# Shaping a minibinder against a putative transcriptional regulator

A loop leucine stands out in this site on a putative transcriptional regulator from Pseudomonadota. The starting 76-residue minibinder surrounds it with nonpolar side chains from helices 1 and 4.

Target sequence: MKRCIVGVRQLDRPPQQGGEVPSIWFPSLASLAAVLSDDNRRLLHLIHNKQPKSLTELAELSGRKVPNLSRTLKTMADYGLVSLQRNVRDVQPTALATEFLVMLD

Starting binder: SLSRRLNRLAEAFAERMIKRSFRSPEESIRFIYDILREFGIEVSYSTVRRLFYRVRKKGPFRIGSFYPLIDLIKAQ

Every structure and outcome here is a computed prediction, not an experimental result. Each design is compared with its parent, the best design so far.

Besides that leucine, L11, the site includes a target strand carrying W25, the adjoining P27 and S28, and a helical patch from K74 to Y79. Substitutions always refer to the binder.

## Around the target's helix and strand

Within the binder, the E11D+M17F+P68D change increases predicted affinity for the target. In helix 1, F17 keeps methionine's contact with target D78 and its backbone hydrogen bond to target K74, to which binder I18 now also bonds. Binder position 11 still grazes target P27 and S28, and position 68 makes no lasting contact. No single substitution can be credited, and all three carry forward.

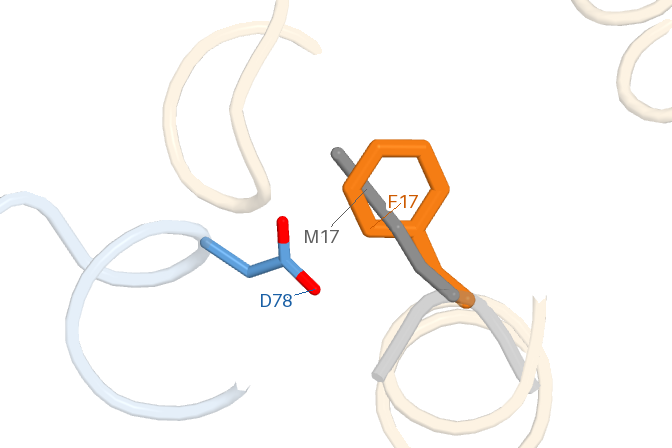
M17F beside target D78, with the old side chain gray, the new one orange and target residues blue. In every panel, a dashed line is a polar contact in that particular model; the discussion ignores those that don't recur across predictions.

With R62A, the binder is predicted to bind far more weakly than the parent. The loop arginine rests against target D78 and G80, whereas alanine only brushes A77 and D78. Lost packing alone may not explain so large a drop.

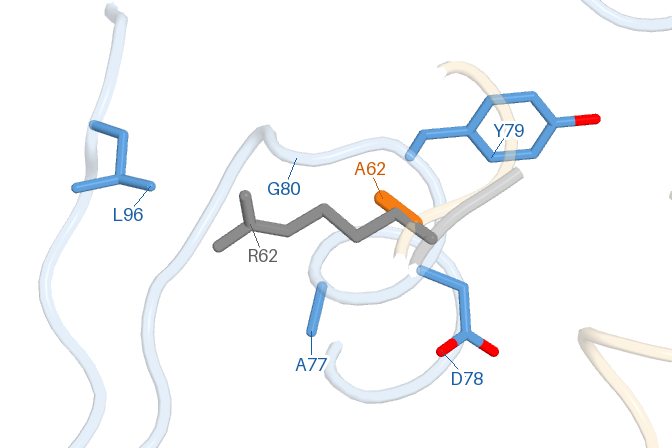
R62A near target A77, D78, Y79 and G80.

Y67F strengthens modelled binding. This helix 4 ring gives up its hydrogen bond to the backbone of target R9, keeps touching R9, L11 and W25, and adds F26 and P27. Without its hydroxyl, it probably settles better into this largely nonpolar patch. Binder D11 gains a hydrogen bond to target S28, while binder N7 loses contact with target Q10, and binder L9 and F66 with target L11. This design becomes the parent.

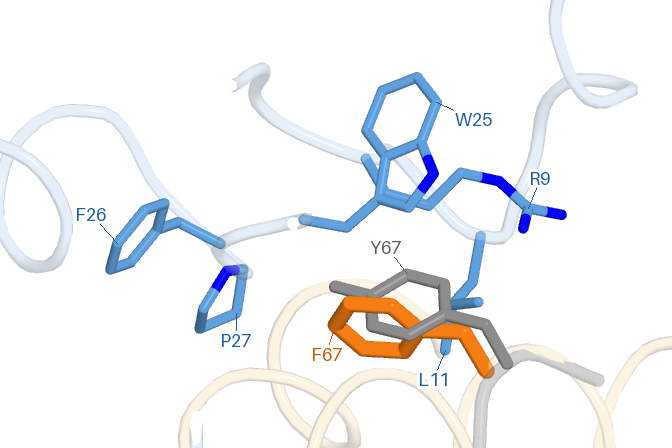
Y67F among target R9, L11, W25, F26 and P27.

Due to D11A, the predicted interaction is severely undermined. Alanine cannot supply the aspartate's hydrogen bond to target S28, and the binder can no longer be placed reliably. This part of helix 1 may need a polar or acidic side chain.

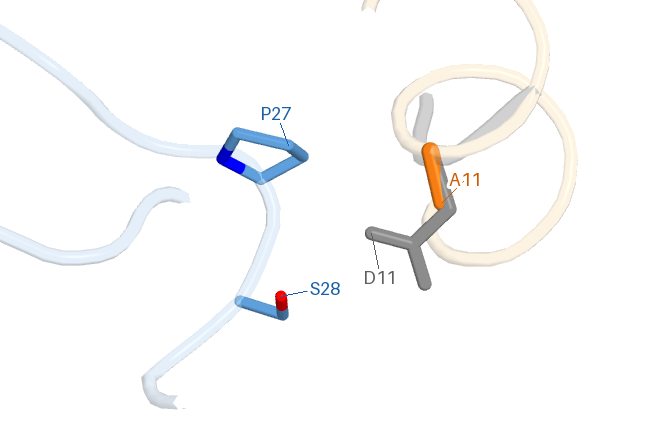
D11A, laid onto the parent's pose, near target P27 and S28.

Consider L6Y+F17P+K74R, which greatly hurts predicted binding. In the parent, binder L6 touches target L11 and D12, binder F17 meets target K74 and D78, and the binder's own K74 hydrogen-bonds to the backbone of target L11. The variant has no dependable bound arrangement. Proline may disrupt helix 1, but the three effects cannot be separated.

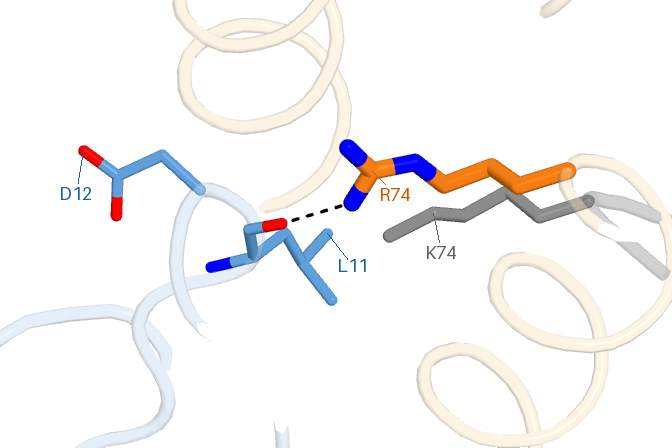
Binder K74R beside target L11 and D12.

F17I is evaluated for its effect on binding, and the prediction is strongly unfavorable. Isoleucine scarcely reaches target D78, and binder positions 17 and 18 both lose their backbone hydrogen bonds to target K74. Unlike methionine and phenylalanine, isoleucine branches next to the backbone, which may distort this end of helix 1.

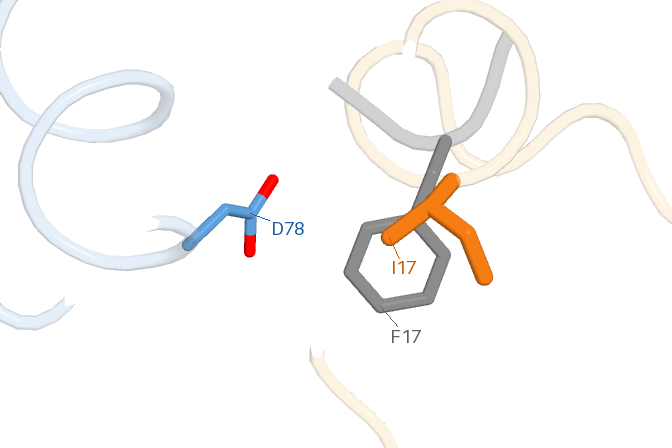
F17I beside target D78.

The I63N change sharply decreases the binder's computed affinity. At the start of helix 4, isoleucine lies against target D78 and Y79 and shares a backbone-to-backbone hydrogen bond with D78. Asparagine yields no convincing complex, suggesting that nonpolar packing holds this backbone in place.

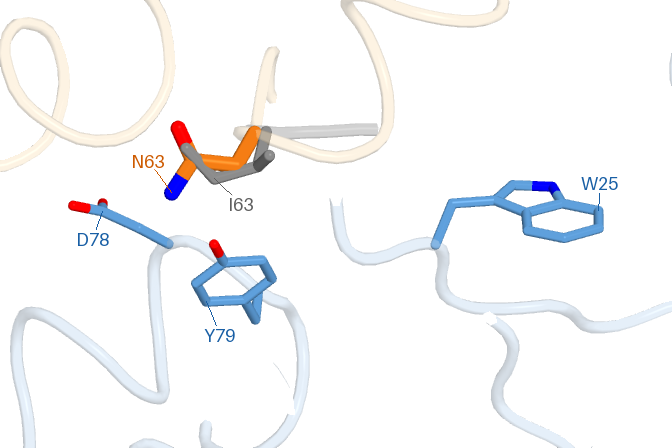
I63N among target W25, D78 and Y79.

## Helix 1 and the loop before helix 4

Carrying A10V, the binder is expected to bind much more weakly than the parent. Valine keeps alanine's contact with target L11 and adds P27, but the bond from binder D11 to target S28 disappears. The added bulk plausibly displaces helix 1, so an extra contact need not mean a better fit.

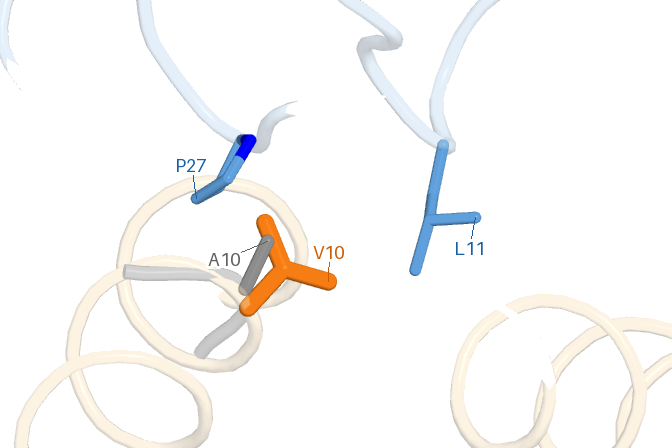
A10V beside target L11 and P27.

A10S leaves predicted binding essentially unchanged. Serine touches target L11 as alanine does, suggesting that size matters more here than polarity. The parent keeps alanine.

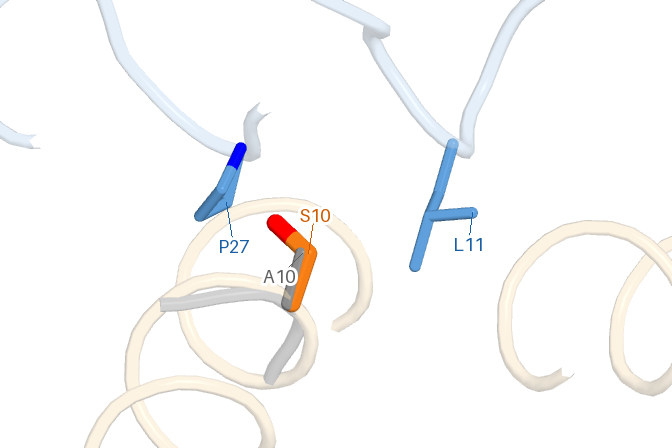
A10S beside target L11 and P27.

Due to R62Q+F67R, the modelled interaction is badly undermined. The parent's R62 meets target D78 and G80, and its F67 fills the patch around target W25, but the variant's placement is uncertain. A positive charge in that patch, near target R9, is a plausible cause, although the glutamine may contribute.

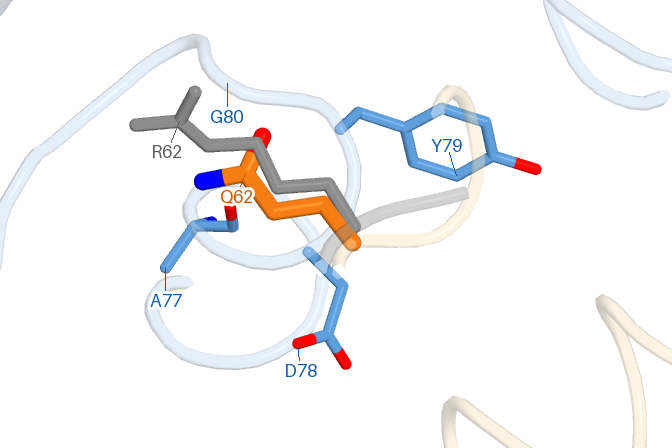
R62Q, laid onto the parent's pose, near target A77, D78, Y79 and G80.

Take R62G, which hardly changes predicted binding. Glycine gives up target G80 and only skims D78. Binder K74 approaches the like-charged target R9, and binder D11 loses its bond to target S28, so that bond appears dispensable here. The contacts do not explain why glycine is tolerated when alanine is not, though loop geometry might. The parent stays.

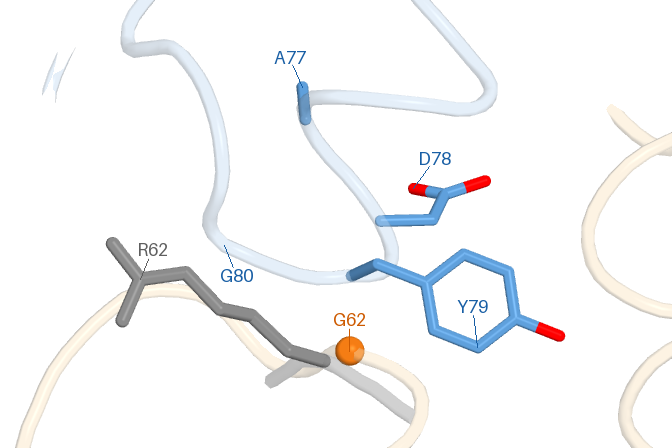
R62G near target A77, D78, Y79 and G80.

For I18S, the predicted effect on binding is unfavorable. Serine still touches target T75 but loses the backbone hydrogen bond to target K74. A larger nonpolar side chain may seat the end of helix 1 better.

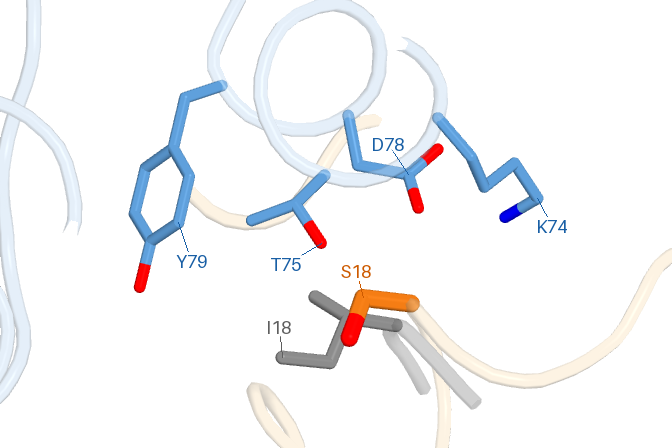
I18S facing target K74, T75, D78 and Y79.

Within the binder, the I18E change decreases predicted affinity. Glutamate retains the contacts with target K74 and T75 and adds a hydrogen bond to Y79, while binder D11 loses its bond to target S28. As with serine, stripping water from a polar group may cost more than its contacts repay.

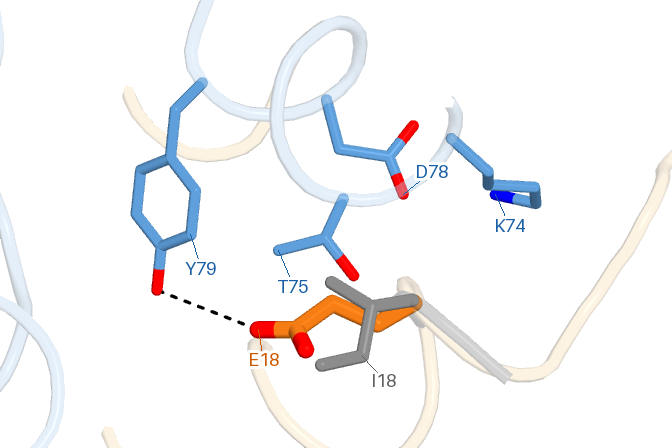
I18E facing target K74, T75, D78 and Y79.

With D11F+I18W, the binder is computed to bind far more weakly than the parent, and no trustworthy bound structure emerges. Phenylalanine cannot replace the hydrogen bond to target S28, and tryptophan may crowd target T75, where isoleucine fits. Either or both could be responsible.

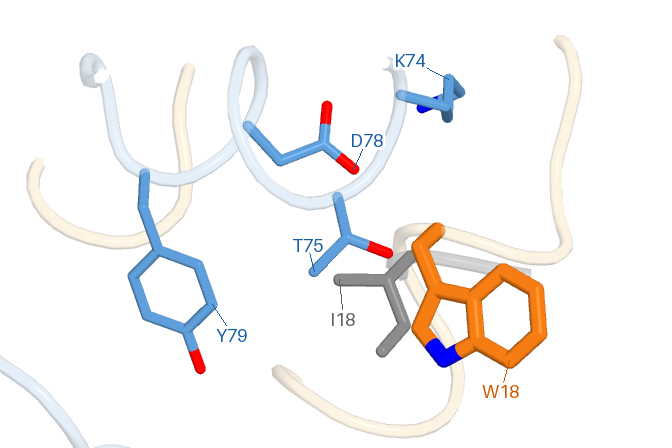
I18W facing target K74, T75, D78 and Y79.

## Around the target's leucine loop and strand

I70A leaves modelled binding about the same. Shortening this helix 4 side chain nearly removes its contact with target L11, but binder L9 now reaches that leucine and binder N7 meets target Q10, perhaps compensating. Binder F67 also loses target F26, and binder K74 nears target R9. The substitution is not kept.

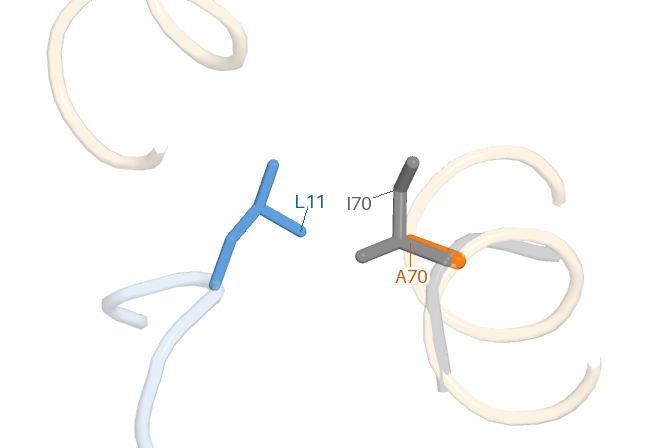
I70A beside target L11.

Due to R62N+G64N, the predicted interaction is reinforced. Binder N62 keeps contact with target D78 but not G80. In helix 4, where glycine has no stable contact, N64 lies against target I24 and W25 and hydrogen-bonds to the W25 backbone. Binder D71 also reaches target P15. An amide suits a strand's exposed backbone, which may explain the gain, although neither substitution is tested alone. Both enter the parent.

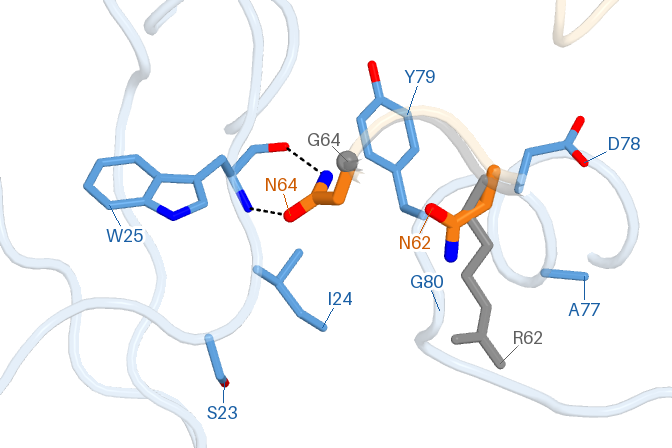
R62N+G64N with target S23 to W25 and A77 to G80.

Now consider N64G+F67Y, which greatly hurts expected binding. Glycine abandons target I24 and W25, while tyrosine regains its bond to the target R9 backbone but loses F26 and P27. Binder N7 trades a hydrogen bond to the target L11 backbone for contact with Q10, binder L9 meets target L11, and binder D71 leaves target P15. Both reversions probably contribute.

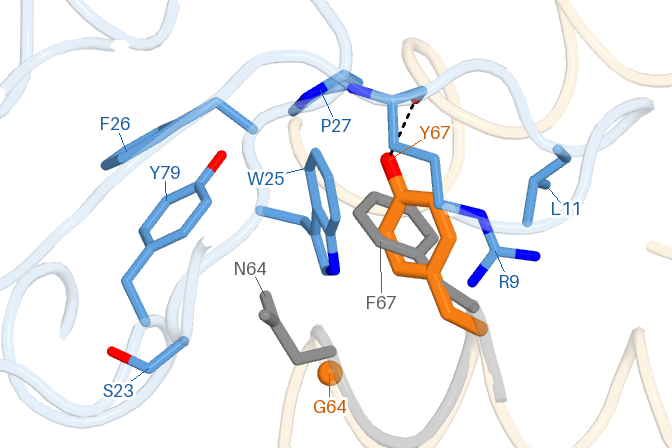
N64G+F67Y near target R9, L11, W25, F26 and P27.

A10F is evaluated for its effect on binding, and the prediction is strongly unfavorable. Alanine touches target L11 and P27, whereas the ring meets R9 and L11. Binder S3 loses its packing against target D12, binder N7 its bond to target L11, and binder D71 its contact with target P15. Like valine, phenylalanine seems too large for this space.

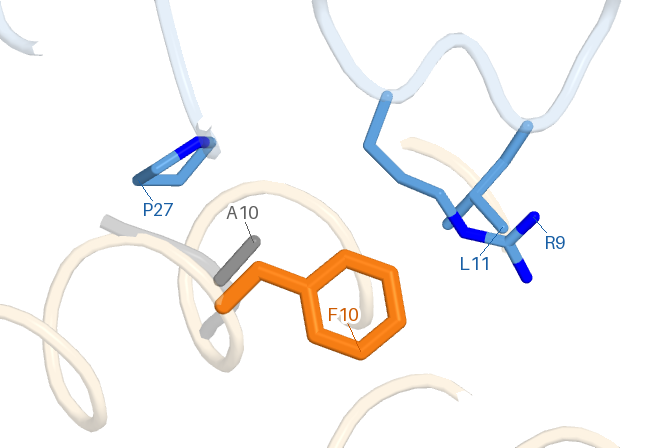
A10F among target R9, L11 and P27.

## The whole interface

The best design carries E11D+M17F+R62N+G64N+Y67F+P68D. Its interface is modelled with confidence, and it is predicted to bind far better than the starting binder.

Final binder: SLSRRLNRLADAFAERFIKRSFRSPEESIRFIYDILREFGIEVSYSTVRRLFYRVRKKGPFNINSFFDLIDLIKAQ

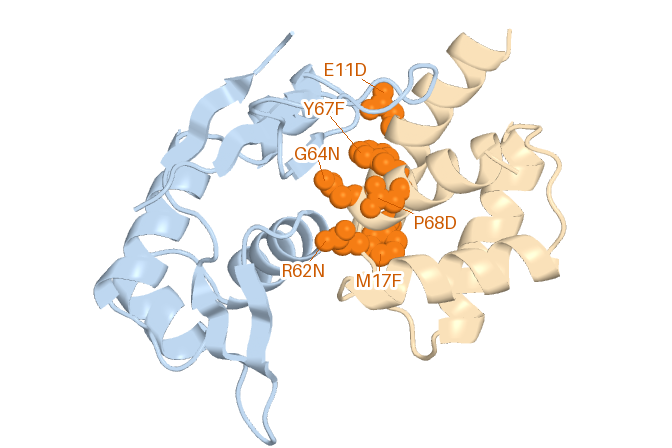
The final complex, with the target pale blue, the binder pale orange and side chains that differ from the start as orange spheres.

Around target L11 and P27, the predictions favor a small residue, alanine or serine, at binder position 10 and phenylalanine over tyrosine at 67, while position 70 tolerates trimming. Against the target helix, they favor phenylalanine over isoleucine at binder position 17 and isoleucine at 18 and 63, supporting backbone hydrogen bonds to target K74 and D78.

The favored polar residues are aspartate at binder position 11, facing target S28, and asparagine at 64, facing the target strand, the latter in combination with asparagine at 62. The predictions argue against bulk at binder position 10, polar replacements at 18 or 63, alanine at 11 or 62 and, less certainly, proline at 17 or a positive charge at 67.